Researcher: The target is Spherulin-3A from Physarum polycephalum: MSVCKGVSGNPAKGEVFLYKHVNFQGDSWKVTGNVYDFRSVSGLNDVVSSVKVGPNTKAFIFKDDRFNGNFIRLEESSQVTDLTTRNLNDAISSIIVATFESA

The starting antibody Fv, numbered sequentially along its heavy (H:) and light (L:) chains, is: VH: EVQLVESGGGLVQPGGSLRLSCAASGFTFSKYAMNWVRQAPGKGLEWVGEIRSKANGYTTHYAESVKGRFTISRDDSKNSLYLQMNSLKTEDTAVYYCARNPWRNGRELLRLGAIDPWGQGTTVTVSS VL: DIVMTQTPLSLSVTPGQPASISCKSSQSLVNNFGLILLNWVLQKPGQSPQRLIYEVSARASGVPDRFSGSGSGTDFTLKISRVEAEDVGVYYCMQGYGLPTFGQGTKLEIK

Folding the sequences together gives this model.
């Protein structure tokens, strides 16, 4: 279960929050692991417009499924309020979530 | 607290075998790749090998100097890492450290080699 | 294998003075996702190694800010702005781009 619908607050370690609308609005999903194809998750494909990343977590979000195509790397505790600024609006189809220990 | 405690070191003759164990605690052992690193007397650190997590198929990799002679295994139900050493040579004399890769979800395409923390070490002496 | 070359191999420093250690890799340590997998490890006398710096410049938990890492591609540096007695030990760089390899070690002593 690497994806659950609905979030509140900010993501914890190992968590990435995906939002349908910019500025963390609308339908939301908590991601805790790799997702090979957003089409496998109801309502998620091609709709994500904003993202929050938890502490000690890096996220790699990809235009195409199975970790293909253009991507961006999001650092721990980062937020993207509008994915159009990254040339990935409404195009995200897969994600890698990597968690690291700093202590 | 994260802890790694090695055991099983000792004196062994060339050509002999020895099995090292590492007991892990303070973290979800099954989520992490694990390493063995050794240090010969008065020498630097030498990576020996790794075993990846269950999610990454328990795949193993070895330094060329030990390939074919050493086998790394793990038992996630016991939070334990093992090193089976066969056909031991005098150059295998070293302190052997158990060590964690602190990255979870390190997949083959996203190789994130790192080592933290380290155990206290166990000494293997290969001598006639 | 990726060869890691440290200089100097030995360093004797007056307390309070800065120290600098160089590490060069035989190939770029930048992976396909832009991560630079260069680490620094410290082994104090009689102790197990401990991680000091990861991803070139990030300090591990509990590491004082007098330690700093820098570099890019193949050339990396660890600096100690003011050496203290507790900093004595052997410093290793380690790459995690491929199968891990370590530099030869740099022994830091107080004079």
């Amino acid at each position: 279960m690497s994806v659950c619908k609905g979030v509140s607050g900010n993501p914890a370690k190992g968590e990435v929050f995906l939002y349908k609308h910019v500025n963390f609005q609308g339908d939301s999903w908590k991601v805790t692991g790799n997702v090979y194809d957003f089409r496998s998750v109801s309502g998620l494909n091609d709709v994500v417009s904003s993202v929050k990343v938890g502490p000690n977590t890096k996220a790699f979000i990809f235009k195409d499924d199975r970790f293909n195509g253009n991507f961006i790397r999001l650092e721990e505790s980062s937020q993207v309020t509008d994915l159009t600024t990254r040339n990935l609006n409404d195009a995200i189809s897969s994600i890698i979530v990597a968690t690291f220990e700093s202590a | 607290e994260v802890q790694l405690v090695e055991s099983g070191g000792g004196l062994v003759q060339p050509g002999g075998s020895l099995r090292l164990s590492c007991a892990a605690s303070g973290f979800t052992f099954s989520k992490y790749a694990m390493n063995w690193v050794r240090q010969a007397p008065g020498k630097g650190l030498e990576w020996v090998g790794e075993i990846r997590s269950k999610a990454n198929g328990y795949t193993t990799h070895y330094a060329e100097s030990v390939k074919g002679r050493f086998t790394i295994s793990r038992d996630d139900s016991k939070n334990s890492l093992y090193l089976q050493m066969n056909s031991l040579k005098t150059e295998d004399t070293a302190v052997y450290y158990c060590a964690r890769n602190p990255w979870r979800n390190g997949r083959e395409l996203l190789r994130l080699g790192a080592i933290d923390p380290w155990g206290q070490g166990t000494t293997v002496t290969v001598s006639s | 294998d990726i060869v890691m070359t440290q200089t100097p191999l030995s360093l004797s420093v007056t307390p309070g003075q800065p120290a600098s250690i160089s590490c060069k890799s035989s190939q770029s340590l930048v992976n396909n996702f832009g991560l630079i997998l260069l680490n620094w490890v410290l082994q104090k006398p009689g102790q197990s190694p401990q991680r000091l710096i990861y991803e070139v410049s990030a300090r591990a938990s509990g590491v004082p800010d007098r330690f700093s890492g820098s570099g890019s591609g193949t050339d990396f540096t660890l600096k100690i702005s003011r050496v203290e007695a507790e900093d004595v030990g052997v410093y290793y760089c380690m790459q995690g781009y491929g199968l891990p390899t370590f530099g030869q070690g740099t022994k830091l002593e107080i004079k």

Modeller: Every structure here, and every gain, loss or tie, is computed rather than measured.

Researcher: What does H:P102R, in CDR-H3, do?

Modeller: It ranks worse than the start. H:P102 rests against the target's E101 (target residues carry no prefix), and their backbones share a hydrogen bond. With arginine, the model finds no reliable binding arrangement. Proline's ring may help shape the loop to fit E101.

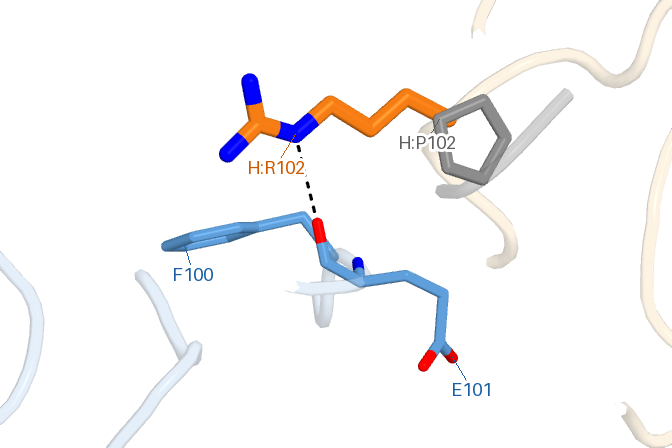
H:P102R near target F100 and E101, with the old side chain gray, the new one orange and target residues blue. Here and below, any dashes link polar atoms that lie close in one sampled model; some don't hold up in repeat predictions, and the text doesn't count them.

Researcher: And H:R100K, in the same loop?

Modeller: This candidate is predicted to bind worse. H:R100 lies against E101, while the lysine version cannot be placed with confidence. Both side chains are positive, so arginine's reach or flat guanidinium group probably matters beyond its charge.

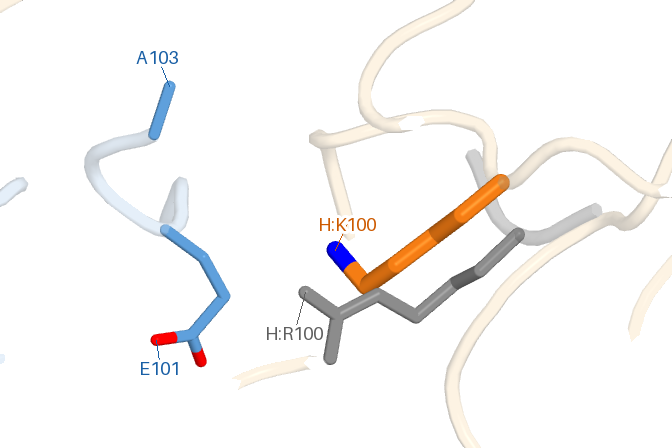
H:R100K with target E101 and A103.

Researcher: How does L:S61H in CDR-L2 fare?

Modeller: It is computed to be unfavorable. The serine makes a backbone hydrogen bond with S102 and touches A103, at the target's C-terminus. Histidine leaves the complex uncertain; its ring may be too bulky for that close approach.

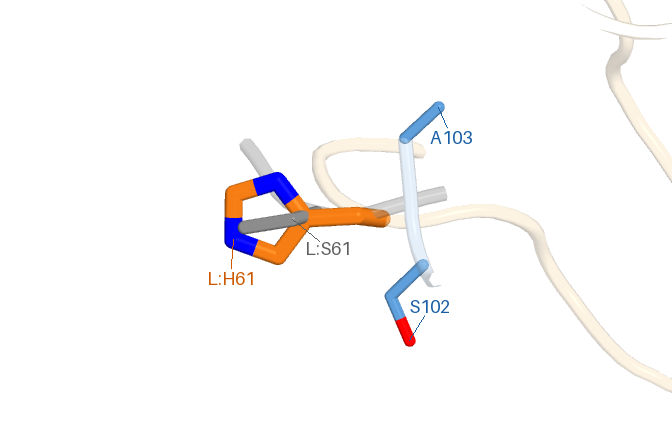
L:S61H with target S102 and A103.

Researcher: What about H:Y32N/H:R100F/L:S61I?

Modeller: That candidate ranks worse. At the start, H:Y32 in CDR-H1 hydrogen-bonds to E101, H:R100 leans on the same glutamate, and L:S61 meets S102 and A103. All these edits alter partners of the target's tail, and no dependable pose emerges. Their separate effects are unknown.

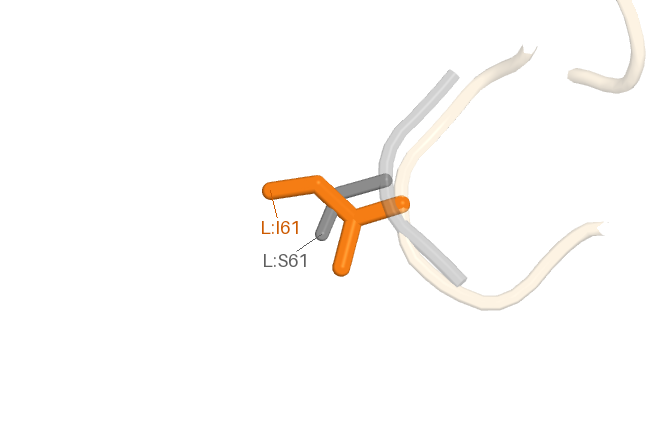
L:S61I, with the old binder laid onto the new pose and no target residue close enough to draw.

Researcher: What happens with L:F33L in CDR-L1?

Modeller: It ranks about the same, so the start remains the current lead. Leucine still sits against F60, F62 and F71, suggesting that this aromatic patch accepts an aliphatic partner too. The backbone hydrogen bonds from L:F33 and L:G34 to R73 disappear, as do the contacts of H:P102 with E101. Possibly in compensation, H:N105 gains a hydrogen bond to N34 and contact with V97 and A98.

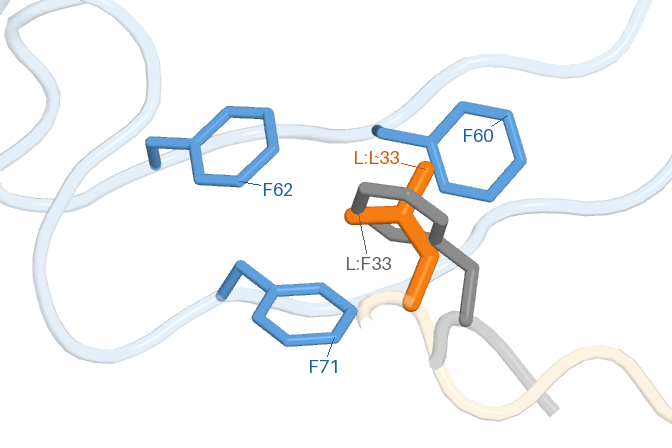
L:F33L with target F60, F62 and F71.

Researcher: And H:N105G in CDR-H3?

Modeller: It is less likely to bind, by the model. The asparagine only grazes T32, V97, A98 and T99, yet the glycine version has no trustworthy placement. Such faint contacts do not explain the result, though added loop flexibility might.

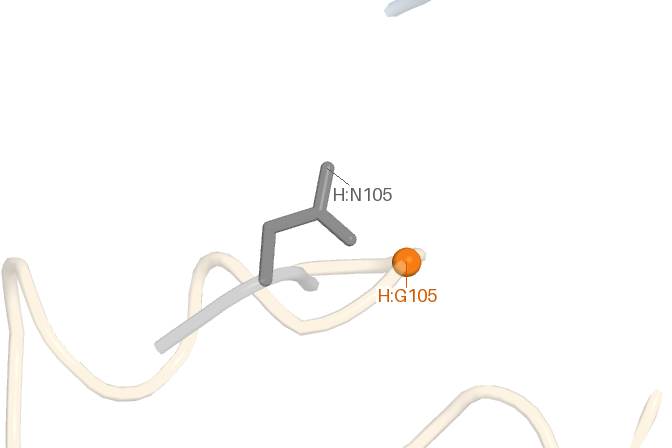
H:N105G, with the old binder overlaid on the new pose and no target residue within drawing range.

Researcher: What does H:Y32K do in CDR-H1?

Modeller: The edit is computed to be unfavorable. Tyrosine both lies against E101 and hydrogen-bonds to it. Lysine could in principle pair with that glutamate, but no convincing complex results. An opposite charge apparently cannot stand in for the ring and hydroxyl.

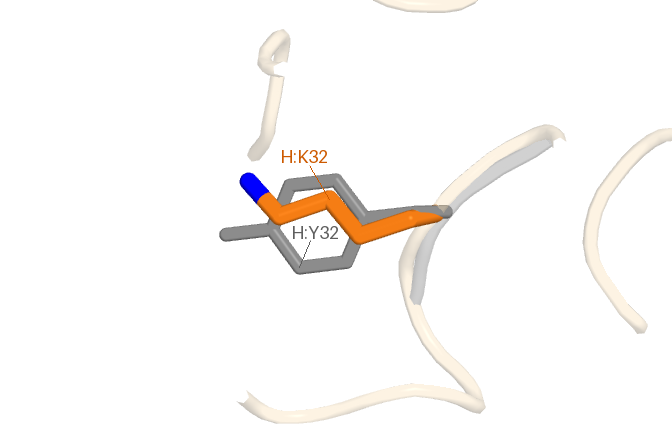
H:Y32K, with the old binder superimposed on the new pose and no target residue near enough to show.

Researcher: How about H:W103T/H:N105W/L:Y54T?

Modeller: It is predicted to bind worse. H:W103 in CDR-H3 spreads across K58, A98, T99 and F100, and the framework residue L:Y54 also touches F100. The candidate swaps both aromatics for small threonines and puts a large ring at the lightly engaged H:N105. Its pose is unresolved, so lost packing and new crowding are both plausible causes.

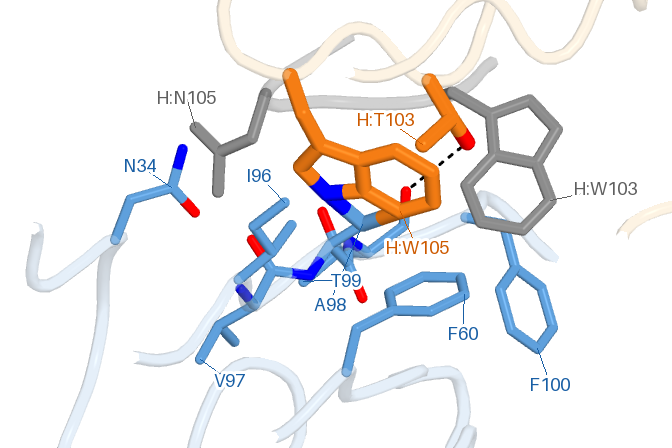
H:N105W/H:W103T with target N34, F60, I96, V97, A98, T99 and F100.

Researcher: And H:P102D/H:R104P/H:R107L, all in CDR-H3?

Modeller: This ranks worse than the start. Originally, H:P102 and H:R104 pair backbone to backbone with E101 and T99, respectively, and H:R107 hydrogen-bonds to Y36. The model cannot settle on a complex for the edited loop. Aspartate might repel E101, and proline has no backbone NH to donate, but neither effect is isolated here.

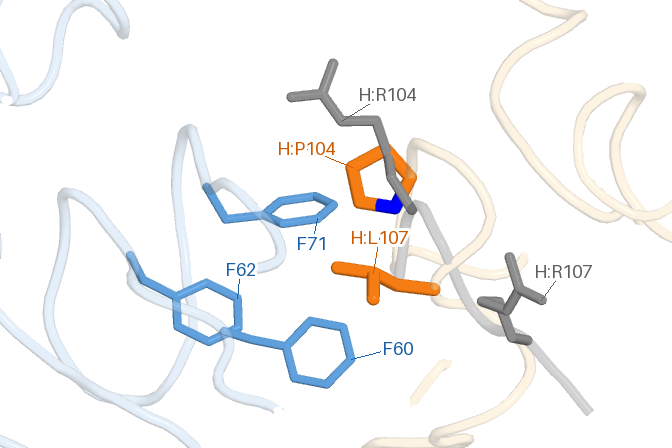
H:R107L/H:R104P, with the old binder laid onto the new pose and target F60, F62 and F71 drawn.

Researcher: What about L:A58K in CDR-L2?

Modeller: It is predicted to bind better and becomes the current lead. Alanine has no lasting contact with the target, whereas lysine reaches E75 and E76 and forms salt bridges with them. It also comes near the target's own K58, but attraction to the acidic loop seems to outweigh that repulsion.

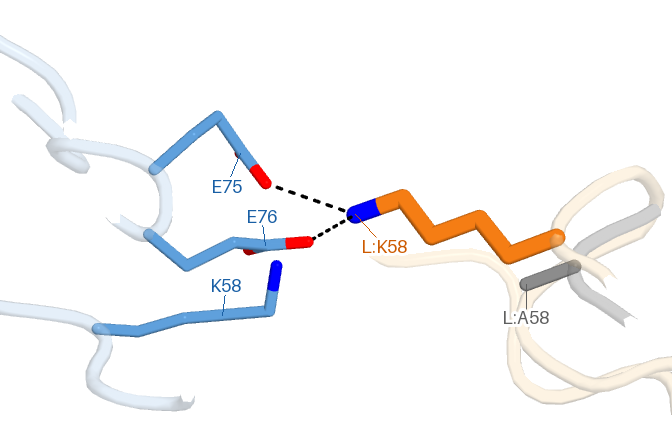
L:A58K with target K58, E75 and E76.

Researcher: On that background, what does H:N105D/H:R107P/L:N32R do?

Modeller: It ranks far better, and all three edits carry forward into the current lead. In the preceding lead, H:N105 hydrogen-bonds to N34 and the V97 backbone; aspartate keeps no steady contact. H:R107 only brushes N34 and Y36 there, while proline settles against I96. In CDR-L1, L:R32 skims F67 and F71, where asparagine skimmed F71.

Elsewhere, H:R104 gains packing against T99 and H:L110 against I96, while L:Y54 leaves F100 and L:S61 loses its bond to S102. A stiffer loop that covers the hydrophobic I96 could explain the gain, but no single edit can take the credit.

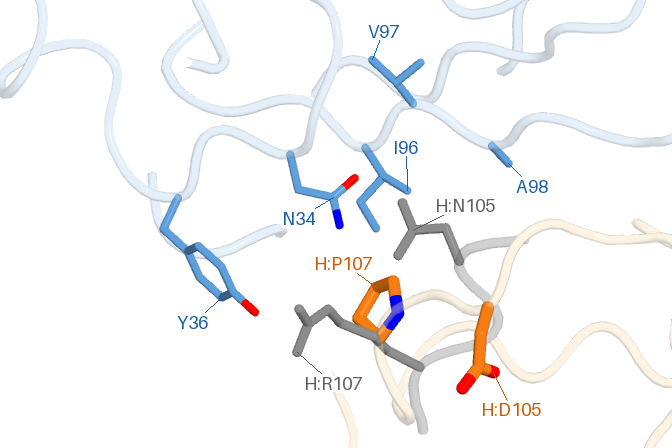
H:R107P/H:N105D with target N34, Y36, I96, V97 and A98.

Researcher: How does H:L112F, further along CDR-H3, compare?

Modeller: It is computed to be neutral and is not kept. Leucine just reaches A98, and phenylalanine makes only glancing contact with F60 and A98. H:E108 picks up Y36 and F67, but H:W103 loses T99, H:P107 loses I96 and H:L109 loses F67. The larger ring seems to rearrange the loop's contacts without net benefit.

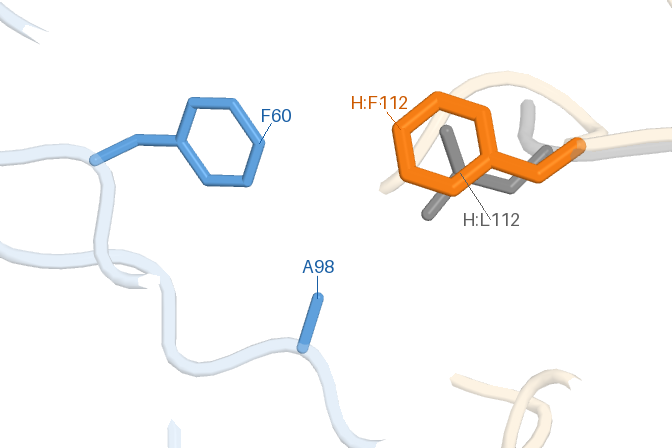
H:L112F with target F60 and A98.

Researcher: What about H:P102A?

Modeller: By the model, it is less likely to bind than the current lead. Alanine preserves the backbone hydrogen bond with E101 but loses proline's packing there. H:L110 also lets go of I96, and L:L35 of K58, although H:R104 gains a salt bridge to E101 and L:Y54 returns to F100. Together with H:P102R, this suggests that the proline ring itself contributes, through fit or rigidity.

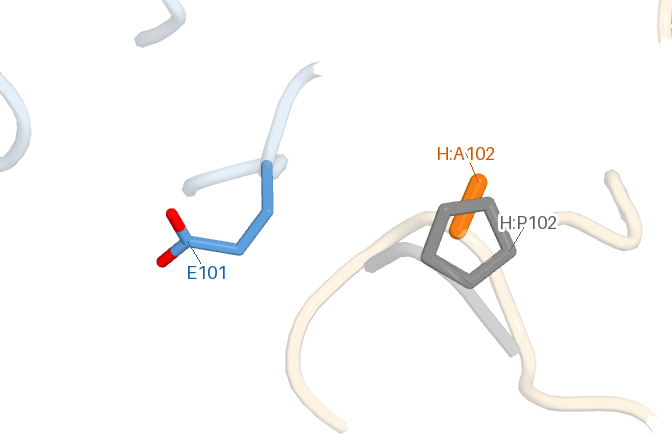
H:P102A with target E101.

Researcher: And H:P107H/H:L109M/L:S61T?

Modeller: It ranks level with the current lead, which stays. Histidine trades proline's I96 contact for a hydrogen bond to Y36, and methionine meets F67 as leucine does. Where serine barely reaches S102, threonine lies against A103 and hydrogen-bonds to its backbone. L:R32 also bonds to the F67 backbone, and L:F33 gains I96 as H:L110 loses it. These exchanges may roughly cancel.

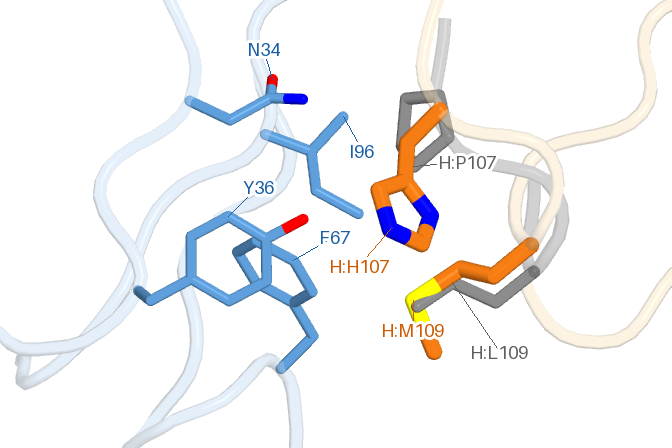
H:P107H/H:L109M with target N34, Y36, F67 and I96.

Researcher: What happens with H:W103L/H:R104Q/H:L110G in CDR-H3?

Modeller: That candidate is predicted to bind far worse. Leucine retains tryptophan's contacts with A98 and F100 but not K58 or T99, and glycine gives up the hold of H:L110 on F60 and I96. Glutamine keeps arginine's backbone bond and packing with T99.

The pose shifts, with H:P102 leaving E101 and H:P107 leaving I96, while H:E108 engages N34, Y36 and F67. Lost hydrophobic bulk over the target's strands is a likely cause, though the edits cannot be separated.

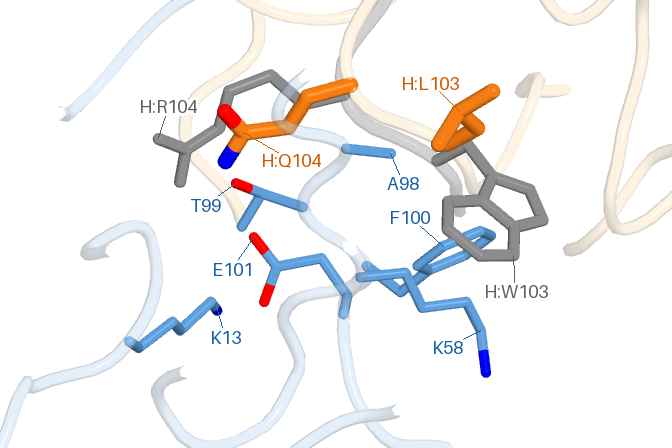
H:W103L/H:R104Q with target K13, K58, A98, T99, F100 and E101.

Researcher: How does H:P107L do on its own?

Modeller: Predicted binding is essentially unchanged, so proline stays. Leucine keeps the I96 contact and adds F67, which H:L109 gives up. L:Y54 regains F100, and L:S61 its backbone bond with S102. Proline's rigidity therefore seems dispensable here, at least when another nonpolar side chain covers I96.

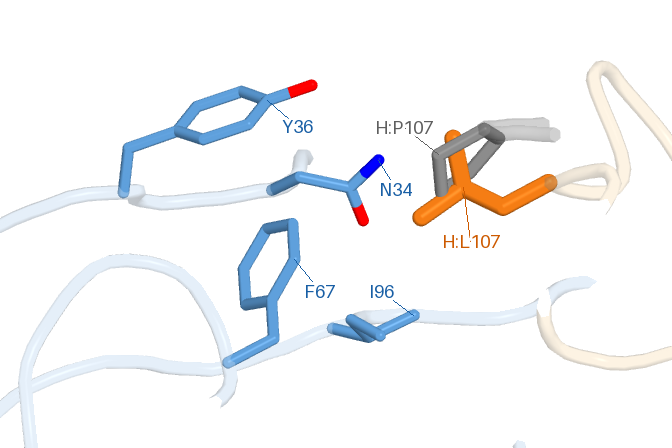
H:P107L with target N34, Y36, F67 and I96.

Researcher: What about H:L110Y?

Modeller: It ranks about the same and is not carried forward. Leucine touches F60 and I96, while tyrosine holds only I96. As with H:L112F, H:E108 moves onto Y36 and F67, while H:W103 loses T99, H:P107 loses I96 and H:L109 loses F67. On this background, the loop appears able to adjust around the ring.

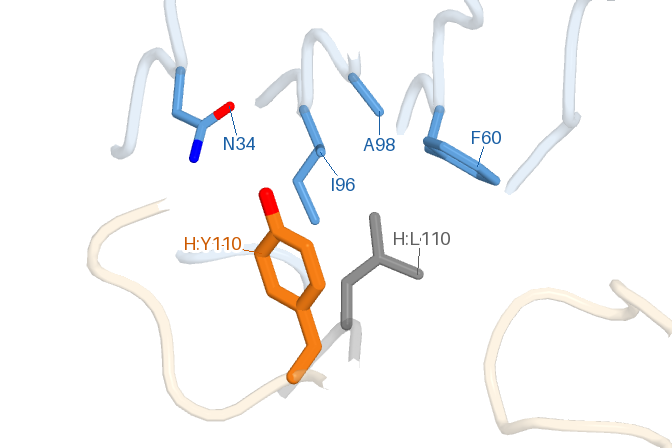
H:L110Y with target N34, F60, I96 and A98.

Researcher: And H:L112T?

Modeller: It is computed to be slightly favorable and joins the current lead. Leucine's faint touch on A98 gives way to no persistent contact. L:S61 recovers its backbone bond with S102, while H:W103 loses T99 and H:L110 loses I96. The contacts do not clearly account for the small gain.

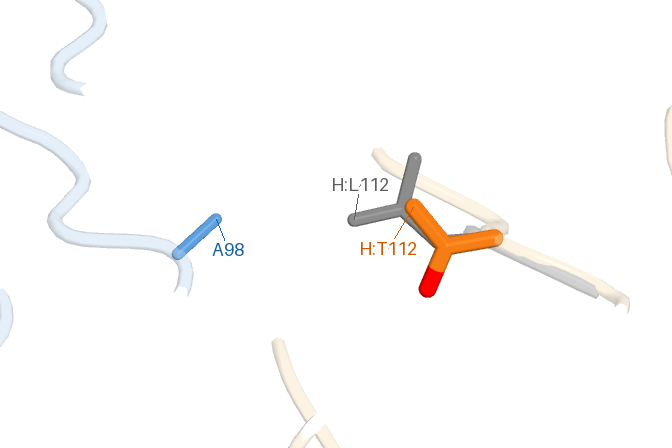
H:L112T with target A98.

Researcher: With H:T112 in place, what does H:L110Y do?

Modeller: Here it ranks far worse. Leucine rests on F60, but tyrosine finds no stable partner. H:P107 loses I96, H:L109 moves from F67 to F60, and L:F33 loses F71, while H:E108 comes against F67 and I96. The same edit is neutral alongside H:L112, so the loop's tolerance for tyrosine seems to depend on that nearby residue.

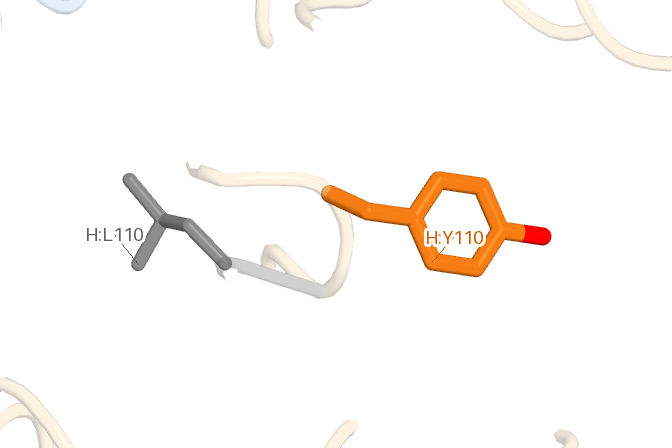
H:L110Y, with the old binder overlaid on the new pose and no target residue close enough to draw.

Researcher: Which candidate ranks best overall?

Modeller: The one carrying H:N105D/H:R107P/H:L112T/L:N32R/L:A58K. It ranks far better than the start, and its interface is predicted with confidence. Its sequence is: VH: EVQLVESGGGLVQPGGSLRLSCAASGFTFSKYAMNWVRQAPGKGLEWVGEIRSKANGYTTHYAESVKGRFTISRDDSKNSLYLQMNSLKTEDTAVYYCARNPWRDGPELLRTGAIDPWGQGTTVTVSS VL: DIVMTQTPLSLSVTPGQPASISCKSSQSLVNRFGLILLNWVLQKPGQSPQRLIYEVSKRASGVPDRFSGSGSGTDFTLKISRVEAEDVGVYYCMQGYGLPTFGQGTKLEIK

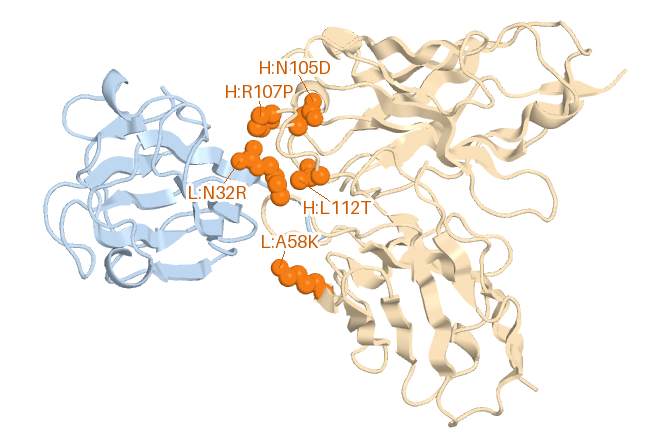
The whole final complex, with the target pale blue, the binder pale orange and side chains that differ from the start as orange spheres.

Researcher: What does this target want from a binder?

Modeller: The predictions favor a close fit along its C-terminal stretch. H:Y32, H:R100 and H:P102 gather around E101, and tyrosine, arginine and proline each outrank the replacements tried. The backbones of H:P102, H:R104 and L:S61 pair with E101, T99 and S102, respectively, and L:R51 bonds to the E101 backbone. The aromatics H:W103 and L:Y54 lie against F100, though they are only varied in combinations.

On the neighboring hydrophobic surface, the predictions favor nonpolar cover: H:P107 on I96, H:L109 on F67 and I96, H:L110 and L:L35 on F60, and L:F33 across F60, F62 and F71. Leucine serves about equally well in place of H:P107 or L:F33. They also favor complementary charges in CDR-L2, where L:E55 pairs with the target's K58 and L:K58 reaches E75 and E76.

By the model, the things to avoid are disturbing the partners of E101, even with a positive side chain, placing histidine at L:S61 or glycine at position 105 of the heavy chain, and shrinking several CDR-H3 contact residues together. Leucine is the safer choice at H:L110, because tyrosine there is neutral on one background and strongly unfavorable once H:T112 is present.